Walking a Three-Helix-Sized Minibinder Across the Surface of YhbY

The target is the ribosome assembly RNA-binding protein YhbY from Eubacteriales, and its sequence is: MAINGNQRAYLRAEANSLDSLLHIGKDDVNENIITELDNLLRTRELVKVTVLKTNTTPIKELANDLAEKTAADIVQVIGRKFVLYKFSEELAKKGKTIYNL
The binder is a minibinder of 64 residues, and its starting sequence is: ENLEWSEENEELVRRHAAFVRAAHQRLMEAGPDDPEARREFREAARQYDEVWERAQAEAEEQQQ

Predicted starting complex, target first:
Amino acid sequence: MAINGNQRAYLRAEANSLDSLLHIGKDDVNENIITELDNLLRTRELVKVTVLKTNTTPIKELANDLAEKTAADIVQVIGRKFVLYKFSEELAKKGKTIYNL
Amino acid sequence: ENLEWSEENEELVRRHAAFVRAAHQRLMEAGPDDPEARREFREAARQYDEVWERAQAEAEEQQQ
């Protein structure tokens, strides 16, 4: 458990204005998707993902799987979207983390 | 599938998200254990969740 309930609530509010940066379509999770999500988390920390209707995997299951594989925290699951958060050590080394937790 | 919220609900949710962000900033300035700042943050977060859930429920009714 990396983030607590107050932190998750704050991040949900921050995520409200986010656009989805990753769209998961017909193909299930693969190394390309995981690599892209890792890159997004490393540079953005808070990432909204949309699962297109062509993917039939339950959204919560997909969110859990990707969160596990990227070592991220699930902030929110809404309809066909979910939001992940991961502290970026890369940004922290530069003093440029985006979300104050 | 994304649900379309009314503009009224989108604005209300946006406003309360801003309240949460402001309360969070004050909490970080006061210290995460400050009881008044914690109380204010929790209330803002509660209101945000309430408004958000209302927007979602209304959108679901309209989609039907």

Nothing here was measured in a laboratory: the structures and the binding outcomes alike are computational predictions.

The site on the target had two parts. The larger was a helical face made by Asn6, Ala9, Tyr10, Arg12, Ala13, Glu14, Asn16 and Ser17. Beside it lay a strand and loop edge with Gln76, Val77, Ile78, Gly79, Arg80 and Lys81, and Asn100 sat nearby. The site therefore offered small alanines, an aromatic ring, and both positive and negative charges.

The starting binder met this site with an N-terminal loop and two helices. In its first helix, Ala17 and Val20 lay against the target's Ala13, Arg21 against Glu14, His24 against Tyr10, and Met28 against Asn100. His24 also hydrogen-bonded to the backbone of Asn100. In its second helix, Phe41 covered Asn6, Ala9 and Tyr10, Tyr48 met Ala13, Asp49 formed a salt bridge with Arg12, and Trp52 rested on Ile78. In the loop, the binder's Glu1 sat against Arg80.

The first mutant changed arginine 14 to phenylalanine, in the binder's first helix. Arg14 had only grazed the target's Asn16. Basically, this mutation pushed predicted binding downward, so the starting design was kept. Phe14 made the same glancing contact with Asn16. A likely reason is that an oily ring gains little beside a polar asparagine.

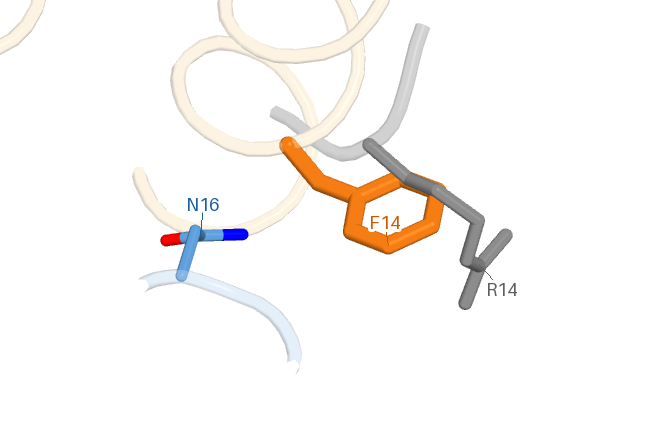
Arginine 14 to phenylalanine near the target's Asn16, with the old side chain gray, the new one orange and the target blue. These views use one predicted model apiece and draw its polar contacts as dashes; some don't hold up in repeat predictions, and the text doesn't count them.

The next mutant changed asparagine 2 to threonine, in the binder's N-terminal loop. Asn2 had no lasting contact with the target. Introducing this mutation into the binder left its predicted affinity for the target about unchanged, and the starting design stayed in place. Thr2 did come to rest against the target's Lys81, but this small side chain at the edge of the site probably adds too little to matter.

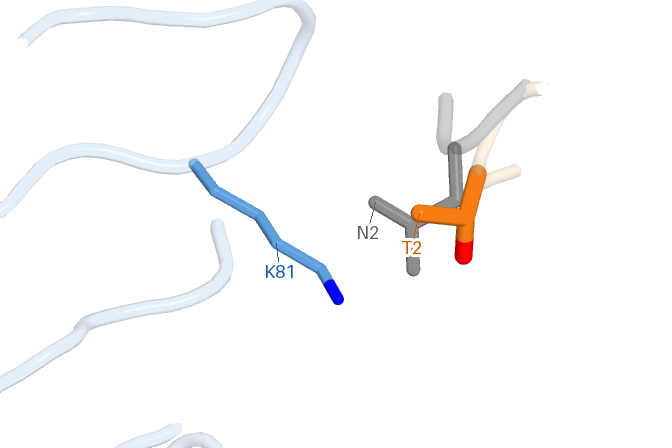
Asparagine 2 to threonine, shown with the target's Lys81.

Another loop mutant changed glutamate 1 to serine. Glu1 had sat against the target's Arg80, a pairing of opposite charges. There is reason to expect that this mutation makes binding to the target stronger, and the mutant became the best design so far. Ser1 kept only a light touch on Lys81. The contacts do not explain the gain, since on paper a favorable neighbor was given up.

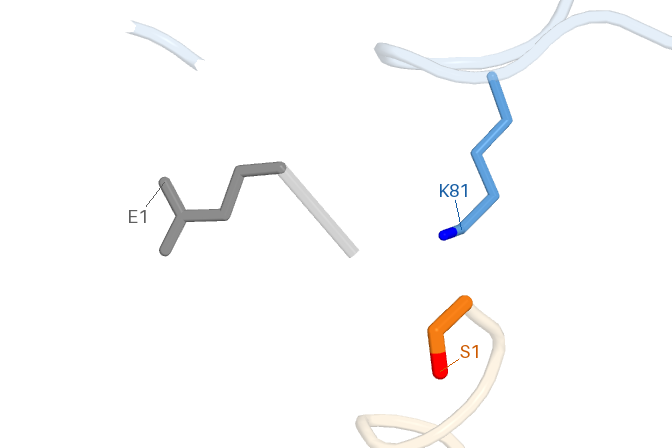
Glutamate 1 to serine, shown with the target's Lys81 and with the old binder laid onto the new pose.

With serine 1 in place, a mutant changed arginine 42 to aspartate, in the second helix. Arg42 had brushed the target's Asn6. Introducing this mutation into the binder lowered its predicted affinity for the target, and it was not carried forward. Asp42 formed a hydrogen bond to Asn6. Elsewhere, Trp5 gained Ile78, Val20 gained Tyr10 and Arg21 gained Ala13, while Met28 lost Asn100 and Trp52 lost Ile78. The lost contacts may have outweighed the new ones.

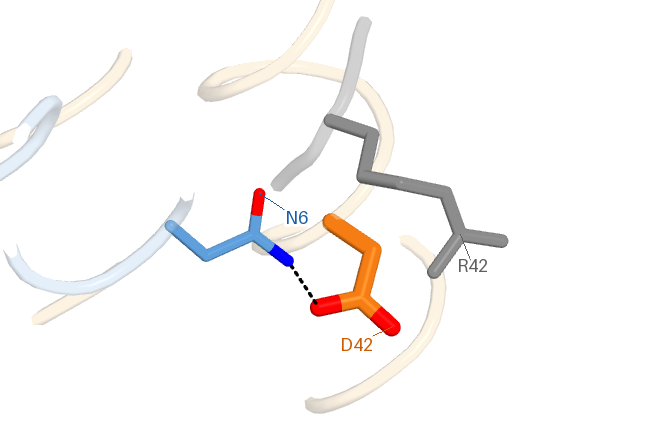
Arginine 42 to aspartate, shown with the target's Asn6.

The next mutant changed phenylalanine 41 to asparagine, also in the second helix. Phe41 had covered the target's Asn6, Ala9 and Tyr10. Computed for this mutation: much weaker binding to the target, so the best design so far did not change. The model could not place the mutant reliably, so no new contacts can be read. Losing a large aromatic side chain beside Ala9 and Tyr10 is the probable cause, as asparagine is smaller and polar.

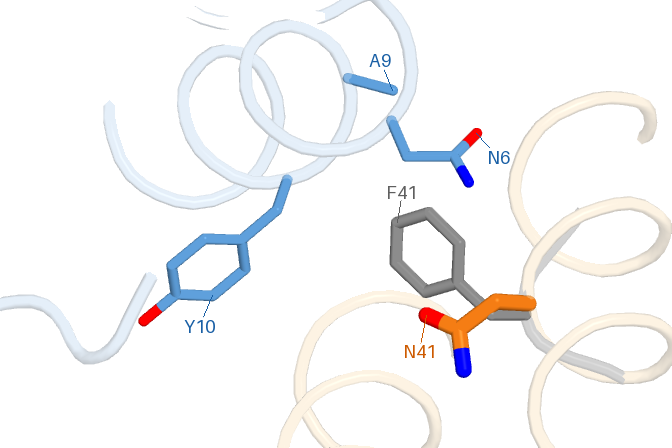
Phenylalanine 41 to asparagine, laid onto the earlier design's pose, with the target's Asn6, Ala9 and Tyr10.

A first-helix mutant changed arginine 21 to tyrosine. Arg21 had lain against the target's Glu14. Basically, this mutation pushed predicted binding sharply downward, and arginine 21 was retained. The mutant had no trustworthy modelled pose. The likely loss is one of charge: arginine is positive and suits the negative Glu14, whereas tyrosine is neutral.

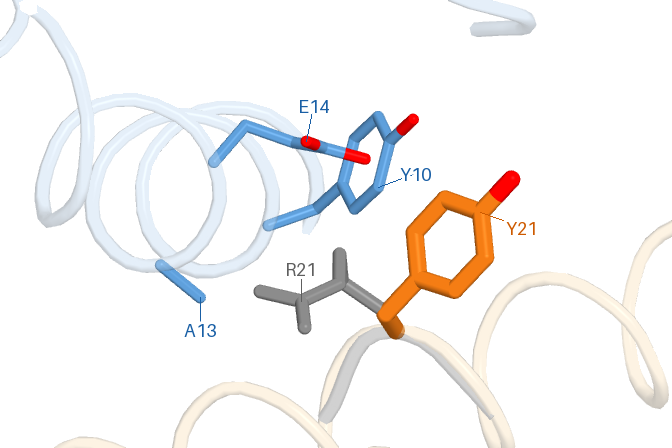
Arginine 21 to tyrosine, laid onto the earlier design's pose, with the target's Tyr10, Ala13 and Glu14.

Next, alanine 45 was changed to leucine, in the second helix. Ala45 had made slight contact with the target's Ala9. Introducing this mutation into the binder decreased its predicted affinity for the target by a wide margin, and the mutant was set aside. Its placement on the target was too uncertain to interpret. Perhaps the bulkier leucine did not fit among the neighbors it had in this design, which included Tyr48.

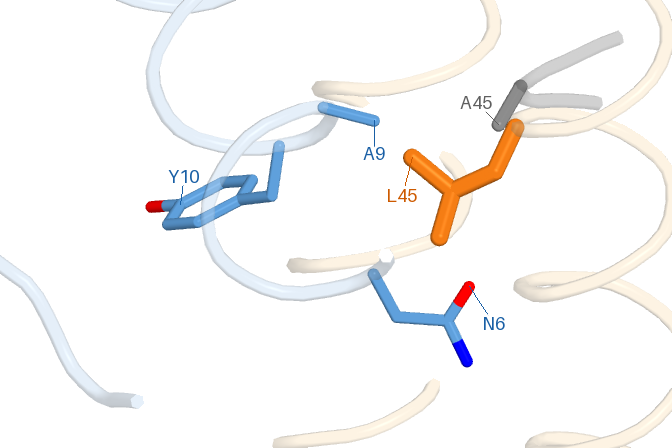
Alanine 45 to leucine, shown with the target's Asn6, Ala9 and Tyr10.

Position 42 then came up again, with arginine 42 changed to asparagine. As before, Arg42 had only brushed the target's Asn6. There is reason to expect that this mutation makes binding to the target much weaker, and arginine 42 stayed. Asn42 hydrogen-bonded to Asn6, Val20 gained Tyr10, and Tyr48 gained Arg12, both by packing and by a hydrogen bond to its backbone. These contacts look favorable, so they do not account for the drop.

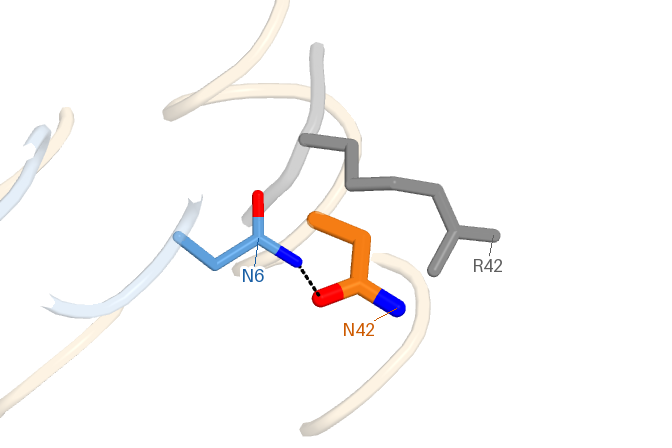
Arginine 42 to asparagine, shown with the target's Asn6.

One mutant carried three mutations together: alanine 17 to arginine, valine 20 to lysine, and tyrosine 48 to tryptophan. Ala17 had lightly touched the target's Ala13, Val20 had packed against the same alanine, and Tyr48 had packed there too while hydrogen-bonding to Asn16. Introducing the three into the binder lowered its predicted affinity for the target by a large amount, and none was kept. No dependable pose emerged. Two long, charged side chains facing small Ala13 are a plausible problem, but the three effects cannot be separated.

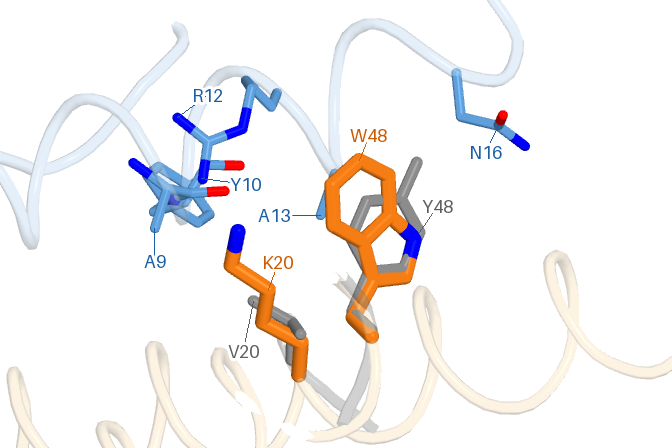
Tyrosine 48 to tryptophan and valine 20 to lysine, laid onto the earlier design's pose, with the target's Ala9, Tyr10, Arg12, Ala13 and Asn16.

Alanine 45 was next changed to tyrosine. Ala45 had still made only slight contact with the target's Ala9. Computed for this mutation: weaker binding to the target, so alanine 45 remained. Tyr45 packed against Ala9 and hydrogen-bonded to Arg12, and Met28 gained Leu101. The mutant thus looked better connected yet scored lower in the prediction, and the contacts do not say why.

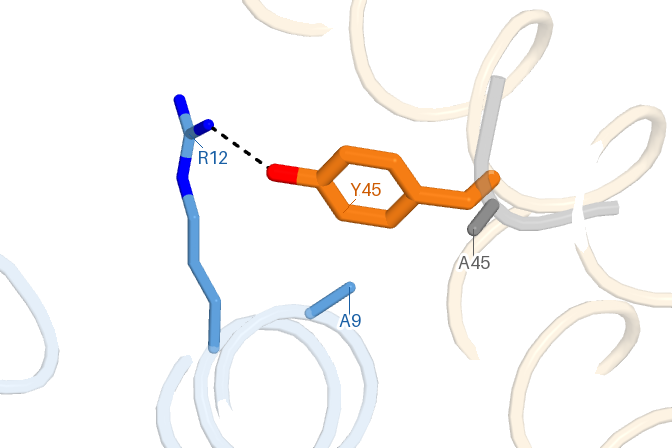
Alanine 45 to tyrosine, shown with the target's Ala9 and Arg12.

Another triple mutant combined asparagine 2 to threonine, alanine 45 to leucine, and tyrosine 48 to phenylalanine. Asn2 had no steady contact, Ala45 slightly touched the target's Ala9, and Tyr48 packed against Ala13 and hydrogen-bonded to Asn16. Basically, the three together pushed predicted binding far upward, and this mutant became the best design so far. The binder shifted on the target. Leu45 now covered Asn6, Ala9 and Tyr10, and Phe48 covered Ala9, Arg12 and Ala13, while Thr2 touched nothing steadily. Trp5 gained Ile78, Ala17 gained Asn16 and Trp52 gained Arg12; Phe41 lost Asn6, and Asp49 lost its salt bridge with Arg12. Two oily side chains against the alanines and Tyr10 probably helped, though the trial does not divide the credit.

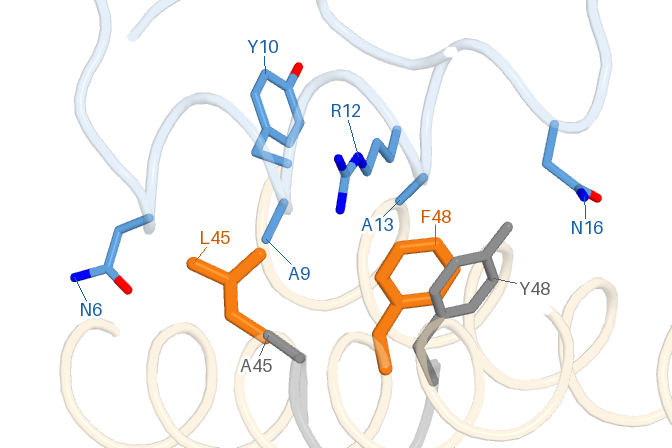
Tyrosine 48 to phenylalanine and alanine 45 to leucine, shown with the target's Asn6, Ala9, Tyr10, Arg12, Ala13 and Asn16.

On this new background, a mutant combined glutamate 4 to glutamine, arginine 21 to tyrosine, and phenylalanine 48 to leucine. Glu4 had no steady contact. Arg21 packed against the target's Glu14 and hydrogen-bonded to the backbone of Ala13, and Phe48 covered Ala9, Arg12 and Ala13. Introducing the three into the binder greatly decreased its predicted affinity for the target, and all were dropped. The model again offered no reliable pose. Loss of arginine's charge beside Glu14 may have contributed, but this mutant alone cannot apportion the blame.

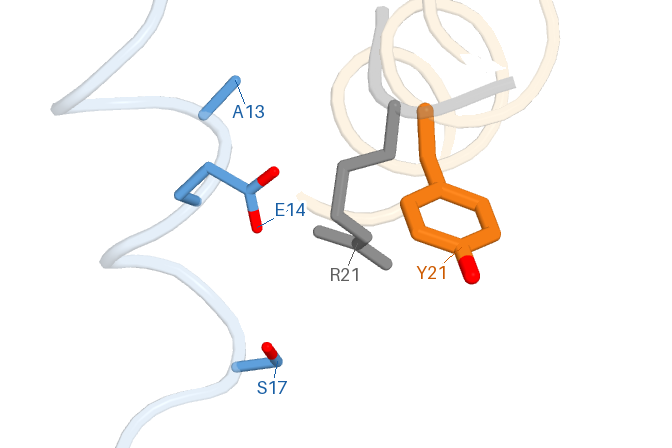
Arginine 21 to tyrosine, laid onto the earlier design's pose, with the target's Ala13, Glu14 and Ser17.

In the loop, tryptophan 5 was changed to phenylalanine. Trp5 had packed against the target's Ile78. There is reason to expect that this mutation makes binding to the target much weaker, and tryptophan 5 was kept. Phe5 still met Ile78, His24 gained Asn100, and Asp49 regained its salt bridge with Arg12. But Ala17 lost Asn16, Phe48 lost Ala9, and Trp52 lost a hydrogen bond to Gln76. The smaller ring may support the surrounding interface less well.

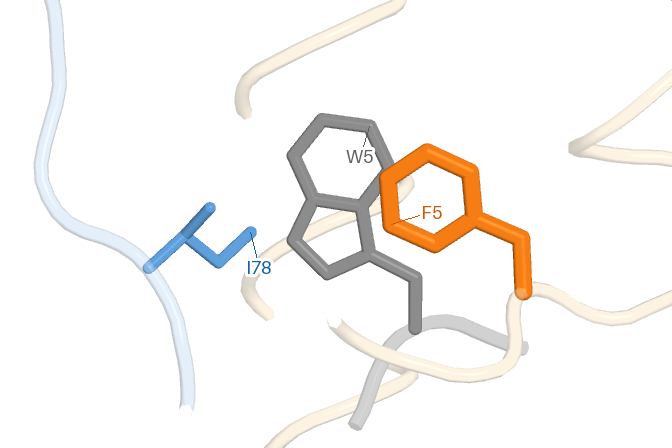
Tryptophan 5 to phenylalanine, shown with the target's Ile78.

Phenylalanine 48 to leucine was then tried alone. Phe48 had covered the target's Ala9, Arg12 and Ala13. Introducing this mutation into the binder lowered its predicted affinity for the target by a large amount, and phenylalanine 48 stayed. No pose could be trusted. Leucine is also oily, so the likely loss is the larger, flat aromatic ring.

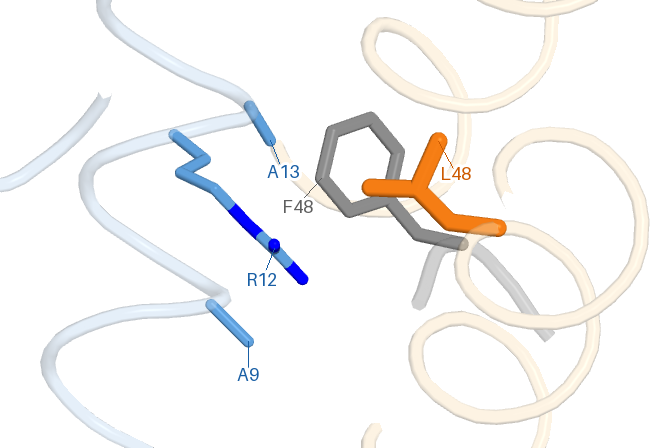
Phenylalanine 48 to leucine, shown with the target's Ala9, Arg12 and Ala13.

The next mutant changed leucine 3 to proline, in the N-terminal loop. Leu3 had no steady contact with the target. Computed for this mutation: tighter binding to the target, and the mutant became the best design so far. Pro3 did not touch the target steadily either, but its neighbor Glu4 now packed against Gly79, while Trp52 lost its hydrogen bond to Gln76. Proline is rigid, so it may have helped by steadying the loop.

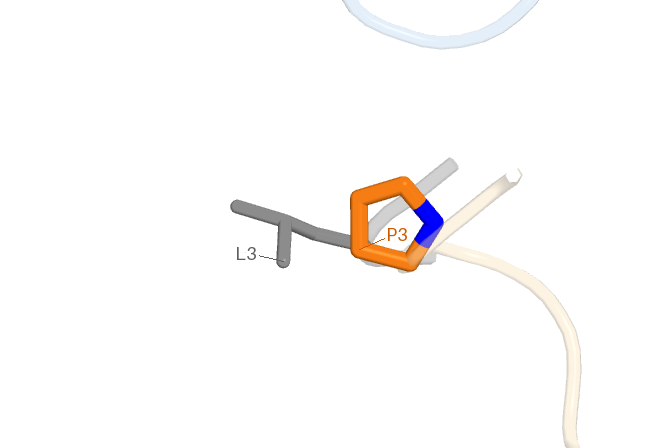
Leucine 3 to proline, in a part of the loop with no target residue close by.

With proline 3 in place, phenylalanine 48 was changed to tryptophan. Phe48 had covered the target's Ala9, Arg12 and Ala13. Basically, this mutation pushed predicted binding sharply downward, and it was not carried forward. Trp48 packed against the same three residues and added a hydrogen bond to the backbone of Ala9, and Asp49 gained a salt bridge with Arg12. Glu4 lost Gly79, however, and Glu53 lost its own salt bridge with Arg12. The larger ring may have disturbed the surrounding fit.

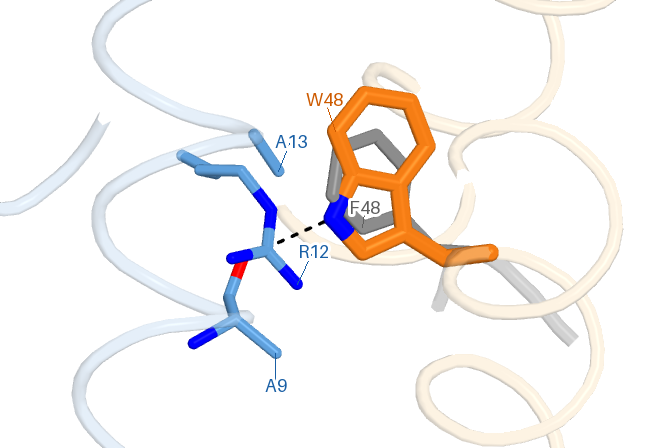
Phenylalanine 48 to tryptophan, shown with the target's Ala9, Arg12 and Ala13.

Phenylalanine 48 was also changed to tyrosine, from the same contacts with the target's Ala9, Arg12 and Ala13. Introducing this mutation into the binder decreased its predicted affinity for the target by a wide margin, so the proline 3 mutant remained the best design. The modelled placement was not dependable. Tyrosine differs from phenylalanine by one polar hydroxyl, which may sit poorly in this mostly oily patch.

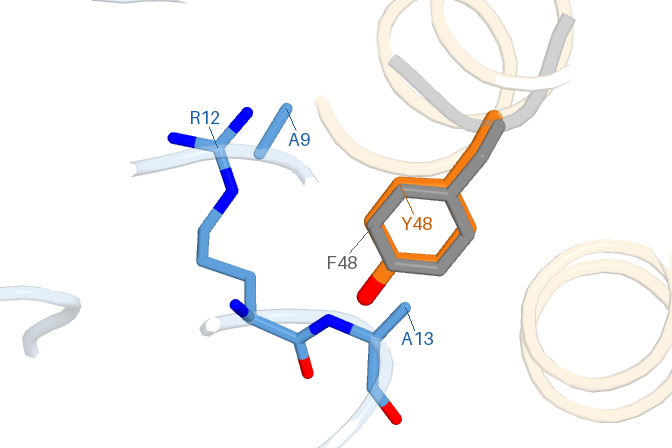
Phenylalanine 48 to tyrosine, shown with the target's Ala9, Arg12 and Ala13.

The best design overall was therefore the one with serine 1, threonine 2, proline 3, leucine 45 and phenylalanine 48, and it was predicted to bind far better than the start. Its sequence is: STPEWSEENEELVRRHAAFVRAAHQRLMEAGPDDPEARREFREALRQFDEVWERAQAEAEEQQQ

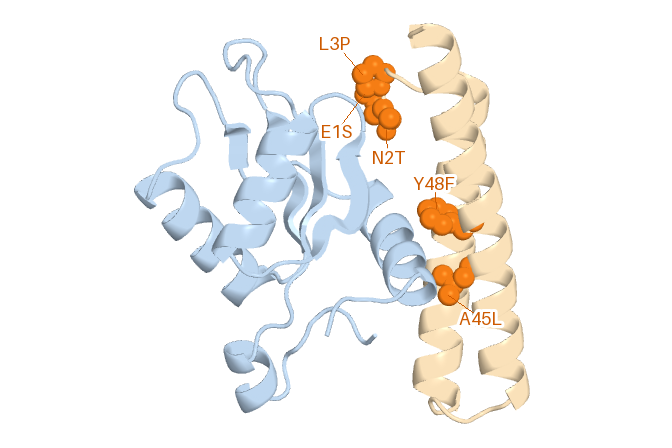
The whole final complex, with the target pale blue, the binder pale orange, and the side chains that differ from the start as orange spheres.

What do the predictions favor against this target? Above all, an oily surface on the binder's second helix, facing Asn6, Ala9, Tyr10 and Ala13. Phe41 belongs there, and asparagine in its place was predicted to cost a great deal. Position 48 favored phenylalanine in the later designs: leucine, tryptophan and tyrosine each looked much weaker there. Position 45 depended on its surroundings. Leucine looked poor beside Tyr48 but was part of the large gain that arrived with Phe48, so the two are best considered as a pair. Tyrosine 48 with leucine 45 did poorly whichever of the two was introduced last.

Charge matters at the rim. Arg21 suits the target's Glu14, with a salt bridge in the final model, and tyrosine there did badly both alone and in company. Glu53 pairs with the target's Arg12. Arg42 is worth keeping, although its slight contact does not show why; aspartate and asparagine both gained a hydrogen bond to Asn6 and still looked worse. On the first helix, small or oily Ala17 and Val20 fit against Ala13, and replacing them with long charged residues is a doubtful choice, though that was tested only alongside another mutation.

In the loop, Trp5 is favored over phenylalanine against Ile78, and serine 1 and proline 3 helped without strong contacts of their own. The broader caution is that an added hydrogen bond or a fuller contact list did not guarantee a better prediction. For this site, a well-fitted oily core with matched charges around it is the safer aim.